The target is SH3 domain-binding glutamic acid-rich-like protein, and the binder is a nanobody, numbered sequentially along the chain shown.

Target sequence: MPIKVYYTSTASSSKLEGNQRKIDMILTAKKIEFEKLDVASSEENKKKMRELMGDDKAVAPQIFNDDQYCGNFEKFEEANESDTLKEFLKLE
Starting nanobody: QVQLVESGGGLVQAGGSLRLSCAASGFTARIGAFHWYRQAPGKEREWVAAINFKTGVTHYADSVKGRFTISRDNAKNTVYLQMNSLKPEDTAVYYCNVITYDPSSGYDQYWGQGTQVTVSA

Predicted complex (target, then binder):
Amino acid sequence: MPIKVYYTSTASSSKLEGNQRKIDMILTAKKIEFEKLDVASSEENKKKMRELMGDDKAVAPQIFNDDQYCGNFEKFEEANESDTLKEFLKLE
Amino acid sequence: QVQLVESGGGLVQAGGSLRLSCAASGFTARIGAFHWYRQAPGKEREWVAAINFKTGVTHYADSVKGRFTISRDNAKNTVYLQMNSLKPEDTAVYYCNVITYDPSSGYDQYWGQGTQVTVSA
Repeated sequence: MPIKVYYTSTASSSKLEGNQRKIDMILTAKKIEFEKLDVASSEENKKKMRELMGDDKAVAPQIFNDDQYCGNFEKFEEANESDTLKEFLKLE
Repeated sequence: QVQLVESGGGLVQAGGSLRLSCAASGFTARIGAFHWYRQAPGKEREWVAAINFKTGVTHYADSVKGRFTISRDNAKNTVYLQMNSLKPEDTAVYYCNVITYDPSSGYDQYWGQGTQVTVSA
């Protein structure tokens, strides 16, 4: 699956958990296949996400198409609201 | 105006070497990471290598590990891809990609125009 969502299973706030749930729900509703990669249980996932972004402070959630960075939750939400989600995900 | 300009592509015999450059200009946001990608005709774009611009930490796709080296020159806002032991399978347009961070606008990414690498048998 080309779409990858880096997420954390140990979300520290209800806002973070809600944002991660929204990503899951929107992708599922639009029939877009994706893989979830937990950065809390896998240091490899966390390191890979941060290295690809070039930000050692980057936190979940982050959305990629394969190893190509798409954006964070805010950009994902903007793309969904403007009906440009496929462009955002580099699927078009 | 932000720009990424790749250079250094060309025609080379198998076993040879090339050095690609990617020069970044006009960026006001912090440059986080550079990536090299490549795309052969009729194939999907393939990730090749990455470098964290601040720390210099590098990562490579398995297909190029040991043959390609990504490096940086922070003073010139430039990254390089040293490609050794080139194979015909390395023939592609090579693209530079940069990810930036700005506190007011968040993460963005930018692409160069690409530079052709052709490896003859």

The structures and changes in binding described here are computed: a structure prediction model judged each interface, and nothing was measured in a lab.

Q: The starting nanobody is the first template, meaning the best design so far, on which each new substitution is made. R30 sits in CDR1, so if I introduce R30K, does predicted binding go down?

A: No, it is predicted to hold steady, and the template stays as it was. In the template, the R30 side chain hydrogen-bonds to the backbone of the target's G54 and forms a salt bridge with the target's D55. K30 keeps the positive charge but makes no steady contact, and the binder's W111 also loses its packing on the target's Q68. Since the prediction barely moves, the arginine's contacts seem to add little on balance.

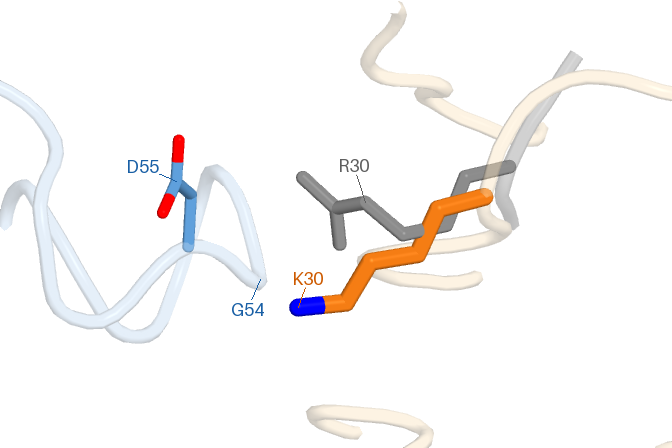
Close-up of R30K, with the old binder side chain in gray, the new one in orange and target residues G54 and D55 in blue. Here and below, any dashes link polar atoms that lie close in one sampled model; the discussion ignores those that don't recur across predictions.

Q: Give a verdict on R30G, at the same CDR1 position: tighter, looser, or same predicted binding?

A: Same, so the template is kept. Glycine has no side chain, and both R30 contacts go. Elsewhere, the binder's A33 now packs on the target's M53 and its N52 on G54, which may offset the loss. With R30K also level, the predictions suggest that this arginine is dispensable.

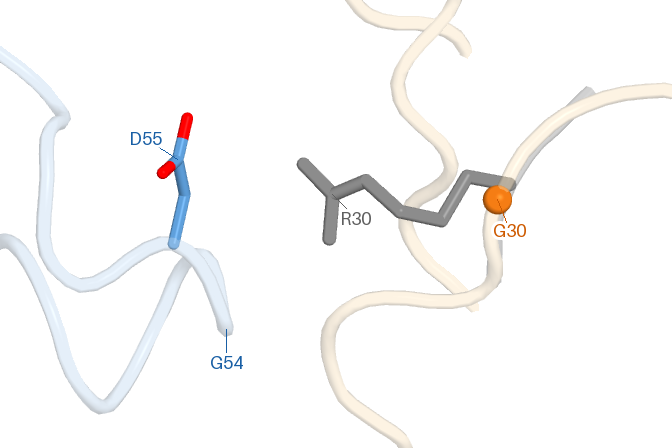
Close-up of R30G, with target residues G54 and D55.

Q: Two positions along CDR1 is a glycine. Which direction does the predicted affinity for the target move with G32S?

A: Downward, and the substitution is dropped. G32 makes only slight contact with the target's M53 and G54. With serine there, the model no longer settles on a clear way for the two proteins to dock, so there are no new contacts to read. A likely reason is size: even a small side chain may be too much here.

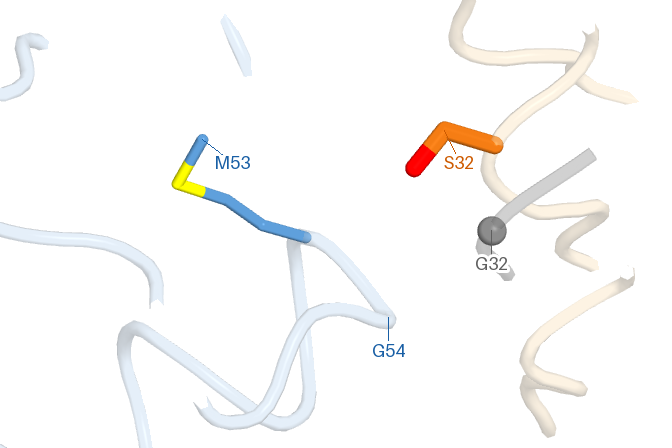
Close-up of G32S, with target residues M53 and G54.

Q: Now to CDR3. Judge the Q109E variant: does predicted binding to the target drop?

A: Yes, it is predicted to drop, and the template is unchanged. The Q109 side chain hydrogen-bonds to the backbone of the target's Y69 and also packs against that residue. Glutamate is almost the same size but negatively charged, and the predicted docking becomes uncertain. The charge is the probable problem, as little else differs.

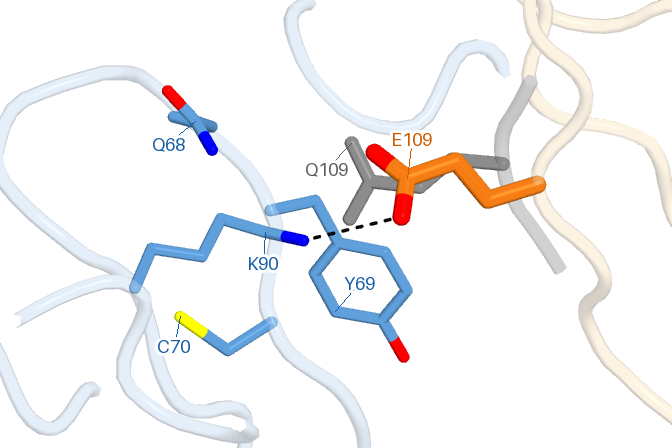
Close-up of Q109E, with target residues Q68, Y69, C70 and K90.

Q: How is the predicted favourability of binding affected by A33P, in CDR1?

A: It goes down, by a large margin, so proline is not carried forward. A33 lies lightly against the target's E51, L52, M53 and G54. Proline leaves no dependable predicted arrangement at the interface. It is bulkier than alanine and stiffens the backbone, and either could disturb a loop lying this close to the target.

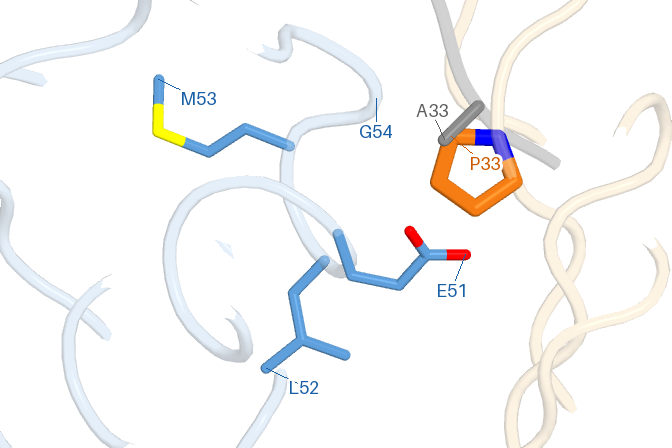
Close-up of A33P, with target residues E51, L52, M53 and G54.

Q: Sort I99H, a CDR3 substitution, into one of three bins: stronger predicted binder, weaker predicted binder, or no change.

A: Weaker predicted binder, and the template keeps its isoleucine. I99 packs against the target's M53 and Y69, a largely greasy pairing. With histidine, the model cannot place the interface with confidence. Histidine is more polar, so it is probably a poorer partner for this surface.

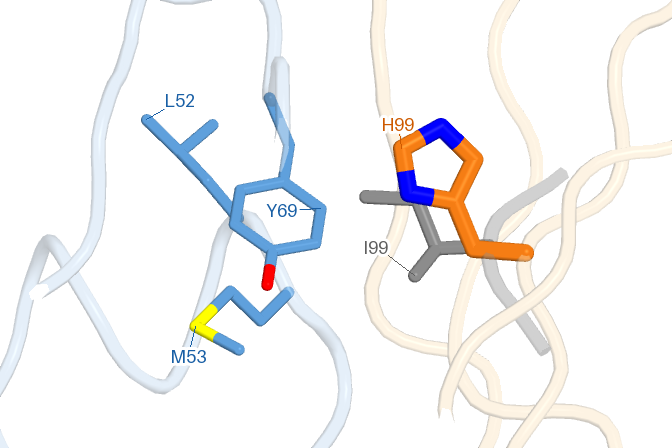
Close-up of I99H, with target residues L52, M53 and Y69.

Q: Back at the CDR1 glycine, so if I introduce G32A, does predicted binding go down?

A: Yes, it is expected to drop, and the template stands. Alanine adds just one methyl group where G32 lightly touches the target's M53 and G54, yet the predicted pose is again unreliable. Serine fared poorly here too. One is polar and the other is not, so what they share, added bulk, is the likelier cause.

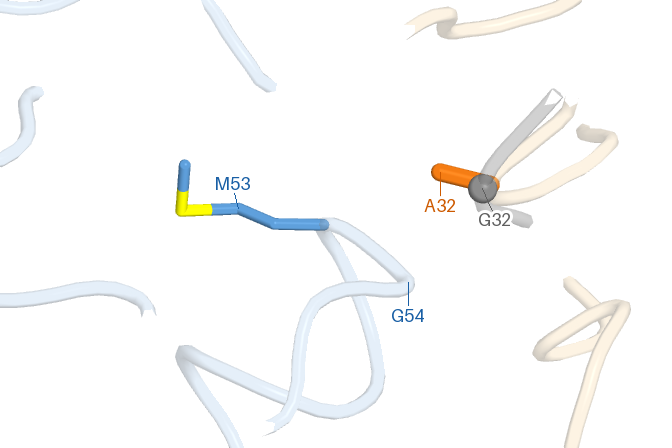
Close-up of G32A, with target residues M53 and G54.

Q: Give a verdict on D108E, in CDR3: tighter, looser, or same predicted binding?

A: Tighter, and E108 joins the template. D108 hardly reaches the target's K75, whereas E108 forms a salt bridge with it. Glutamate carries the same negative charge on a side chain one carbon longer, which probably lets it meet the lysine. The binder's H59 also gains packing on the target's L52.

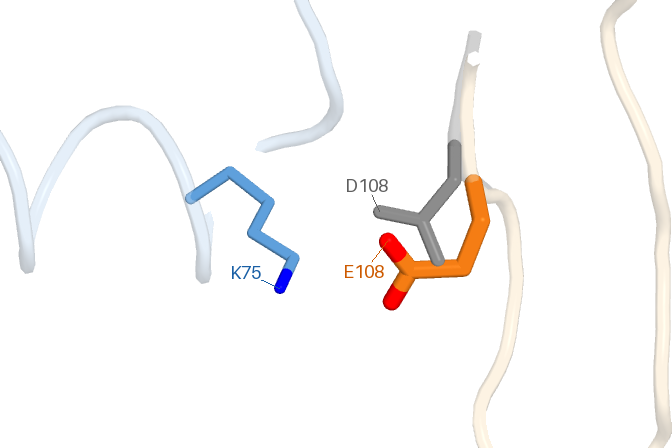
Close-up of D108E, with target residue K75.

Q: On this new template, which direction does the predicted affinity for the target move with N52L, in CDR2?

A: Downward, and steeply, so N52 remains. Its side chain hydrogen-bonds to the target's E51 and packs against it. Leucine cannot make that hydrogen bond, and the model loses its grip on how the partners fit together. A greasy side chain is probably a poor match for a charged glutamate.

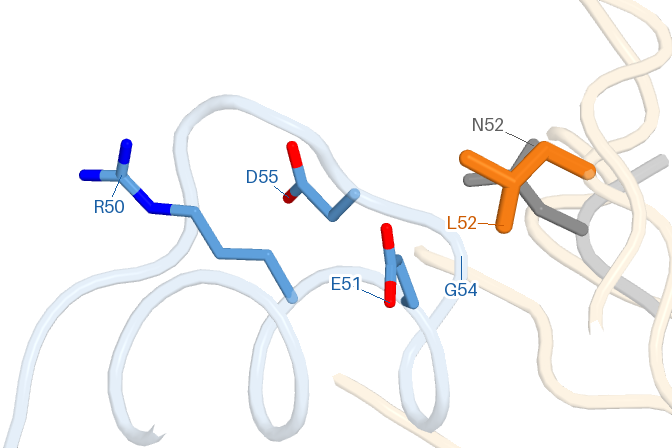
Close-up of N52L, with target residues R50, E51, G54 and D55.

Q: Judge the A33W variant, in CDR1: does predicted binding to the target drop?

A: Yes, it is predicted to drop sharply, and the template keeps A33. Alanine rests lightly on the target's E51, L52, M53 and G54, and tryptophan, the largest side chain, leaves the modelled interface unresolved. Proline also did badly here. Both are bulkier than alanine, so space is probably short.

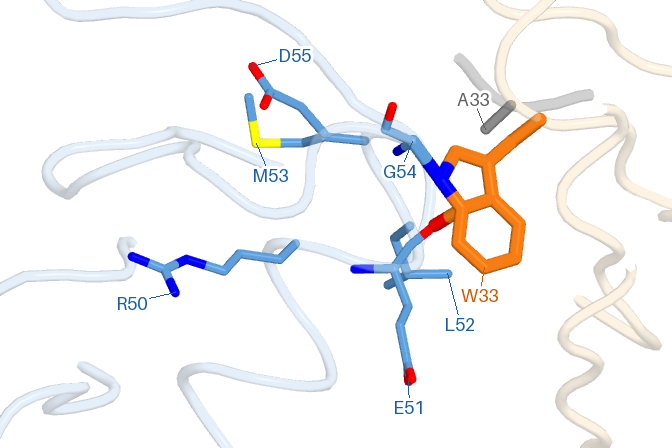
Close-up of A33W, with target residues R50, E51, L52, M53, G54 and D55.

Q: How is the predicted favourability of binding affected by Y107K, in CDR3?

A: It goes down, again by a lot, and the tyrosine stays. Y107 packs against the target's M53, D55 and Y69, and hydrogen-bonds to D55. Lysine's positive charge might seem suited to D55, but no trustworthy docked structure emerges. Lysine has no aromatic ring, and losing that broad packing surface probably costs more than the charge could return.

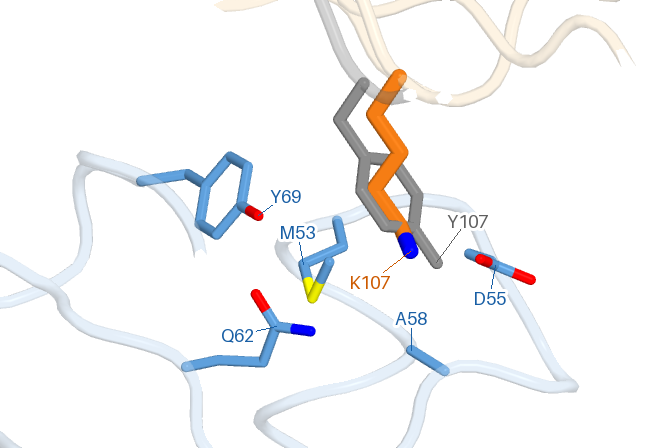
Close-up of Y107K, with target residues M53, D55, A58, Q62 and Y69.

Q: Sort Q109K, at a CDR3 position seen earlier, into one of three bins: stronger predicted binder, weaker predicted binder, or no change.

A: Weaker predicted binder, by a wide margin, so Q109 is retained. Its hydrogen bond to the backbone of the target's Y69, and its packing there, have no readable replacement once lysine is in. Glutamate failed in the prediction with the opposite charge, so this spot seems to favour a neutral, polar side chain.

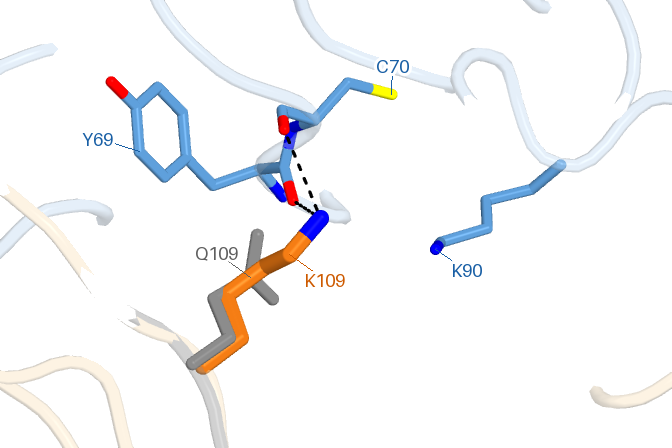
Close-up of Q109K, with target residues Y69, C70 and K90.

Q: V57 is in CDR2, so if I introduce V57K, does predicted binding go down?

A: Yes, it is predicted to drop, and the template does not change. This is a surprise from the contacts alone: V57 packs on the target's E51, and K57 keeps that packing while adding a salt bridge to the same residue. However, the binder's N52 loses its hydrogen bond to E51. That trade may matter, but the contacts do not fully explain the result.

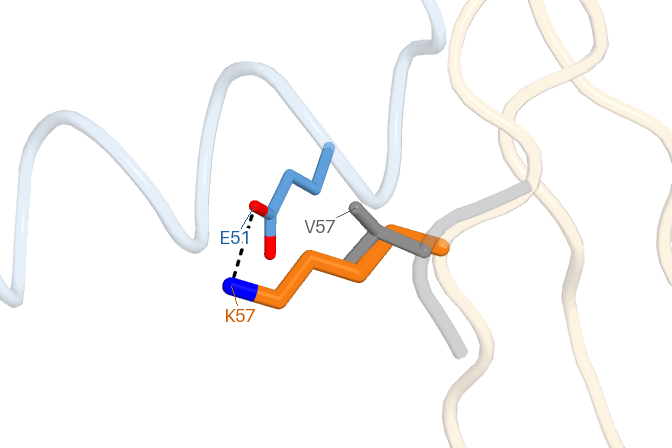
Close-up of V57K, with target residue E51.

Q: Give a verdict on N52S, in CDR2: tighter, looser, or same predicted binding?

A: Tighter, and S52 is carried forward with E108. The serine itself only grazes the target's E51 and G54, giving up the hydrogen bond and packing that N52 had with E51. Meanwhile the binder's H59 gains a hydrogen bond to E51. Serine is smaller and still polar, which may let the neighbouring histidine take over that partner.

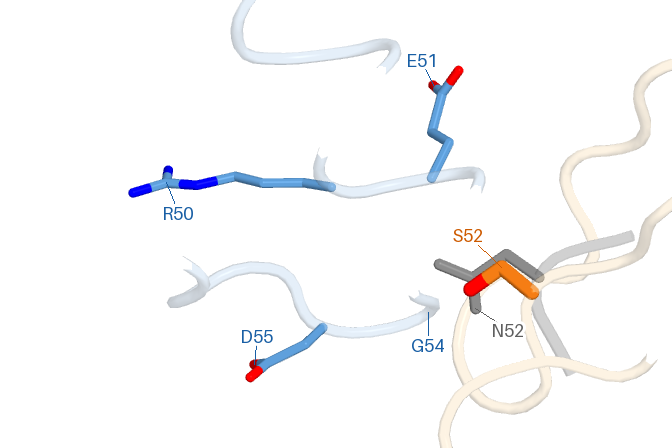
Close-up of N52S, with target residues R50, E51, G54 and D55.

Q: With S52 in the template, which direction does the predicted affinity for the target move with V57A, in CDR2?

A: Upward, and A57 becomes part of the template. V57 packs on the target's E51, and so does the smaller A57. No other contact is seen to change, so the contacts do not show where the predicted gain comes from. A slightly easier fit is possible, but that is a guess.

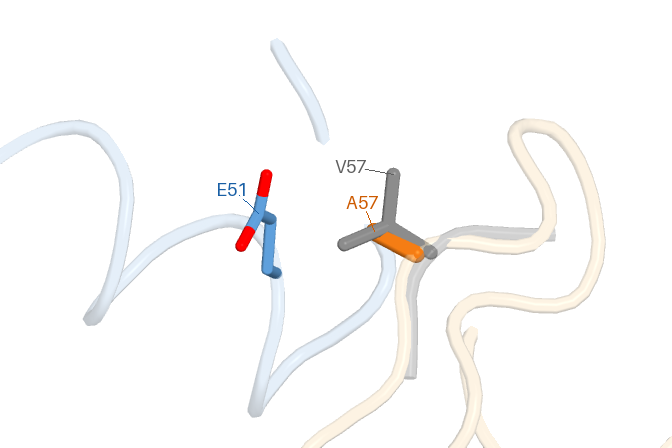
Close-up of V57A, with target residue E51.

Q: Judge the S52I variant, in CDR2: does predicted binding to the target drop?

A: Yes, it is predicted to drop heavily, and S52 is kept. The serine only brushes the target's E51 and G54, but isoleucine there leaves the model without a convincing complex. Leucine did just as badly in place of the earlier asparagine. Bulky, greasy side chains seem unwelcome beside E51.

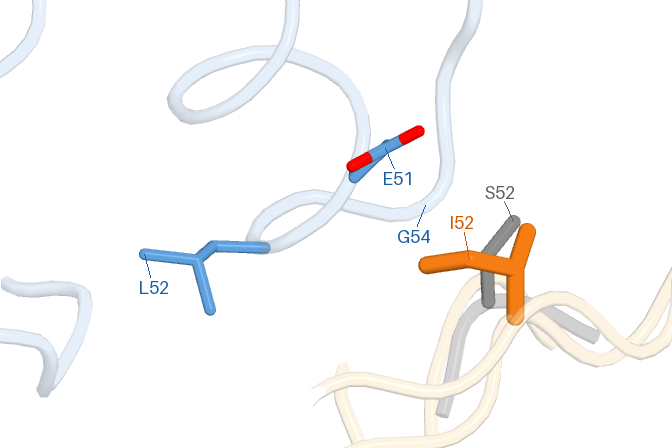
Close-up of S52I, with target residues E51, L52 and G54.

Q: How is the predicted favourability of binding affected by A50L, also in CDR2?

A: It goes down by a large margin, and the template is left alone. A50 makes slight contact with the target's L52, and L50 does pack on it. Yet the binder's A57 loses its packing on E51, and H59 loses its packing on L52. The larger side chain probably disturbs its neighbours, costing more than it brings.

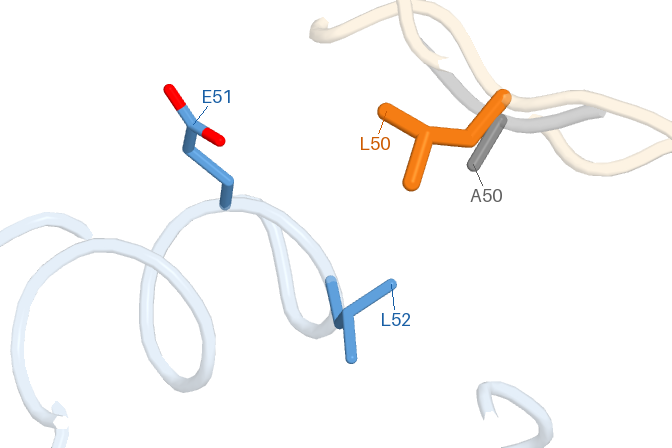
Close-up of A50L, with target residues E51 and L52.

The best design overall is therefore the template carrying D108E, N52S and V57A, and it is predicted to bind far better than the starting nanobody.

Final nanobody: QVQLVESGGGLVQAGGSLRLSCAASGFTARIGAFHWYRQAPGKEREWVAAISFKTGATHYADSVKGRFTISRDNAKNTVYLQMNSLKPEDTAVYYCNVITYDPSSGYEQYWGQGTQVTVSA

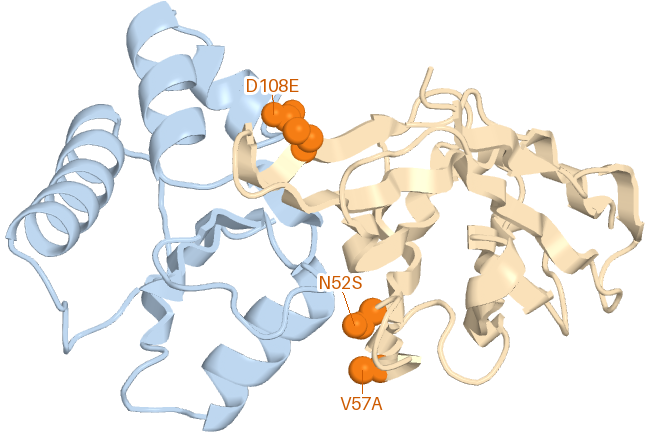
The whole final complex, with the target in pale blue, the binder in pale orange and the side chains that differ from the start as orange spheres.

What does this target want from a binder? In CDR3, the predictions favor a greasy residue at 99, facing the target's Y69, and an aromatic tyrosine at 107, packing on M53, D55 and Y69. They favor a neutral glutamine at 109, since either charge there weakens predicted binding, and a glutamate at 108, long enough to pair with K75.

In CDR2, they favor small residues: alanine at 50, serine at 52 and alanine at 57. These sit around H59, which in the final model hydrogen-bonds to the target's E51 and packs on K48 and L52. A lysine at 57 shows that an added salt bridge does not guarantee a better prediction.

In CDR1, they favor glycine at 32 and alanine at 33, where every larger residue tried does worse. R30 still contacts G54 and D55 in the final model, but lysine or glycine is predicted to do about as well in the starting design. H35, Y37, W47 and K54 also touch the target, though none was varied, so their importance remains untested.

The main things to avoid, on these predictions, are extra bulk where CDR1 and CDR2 lie close to the target, greasy side chains beside E51, and charge at 109.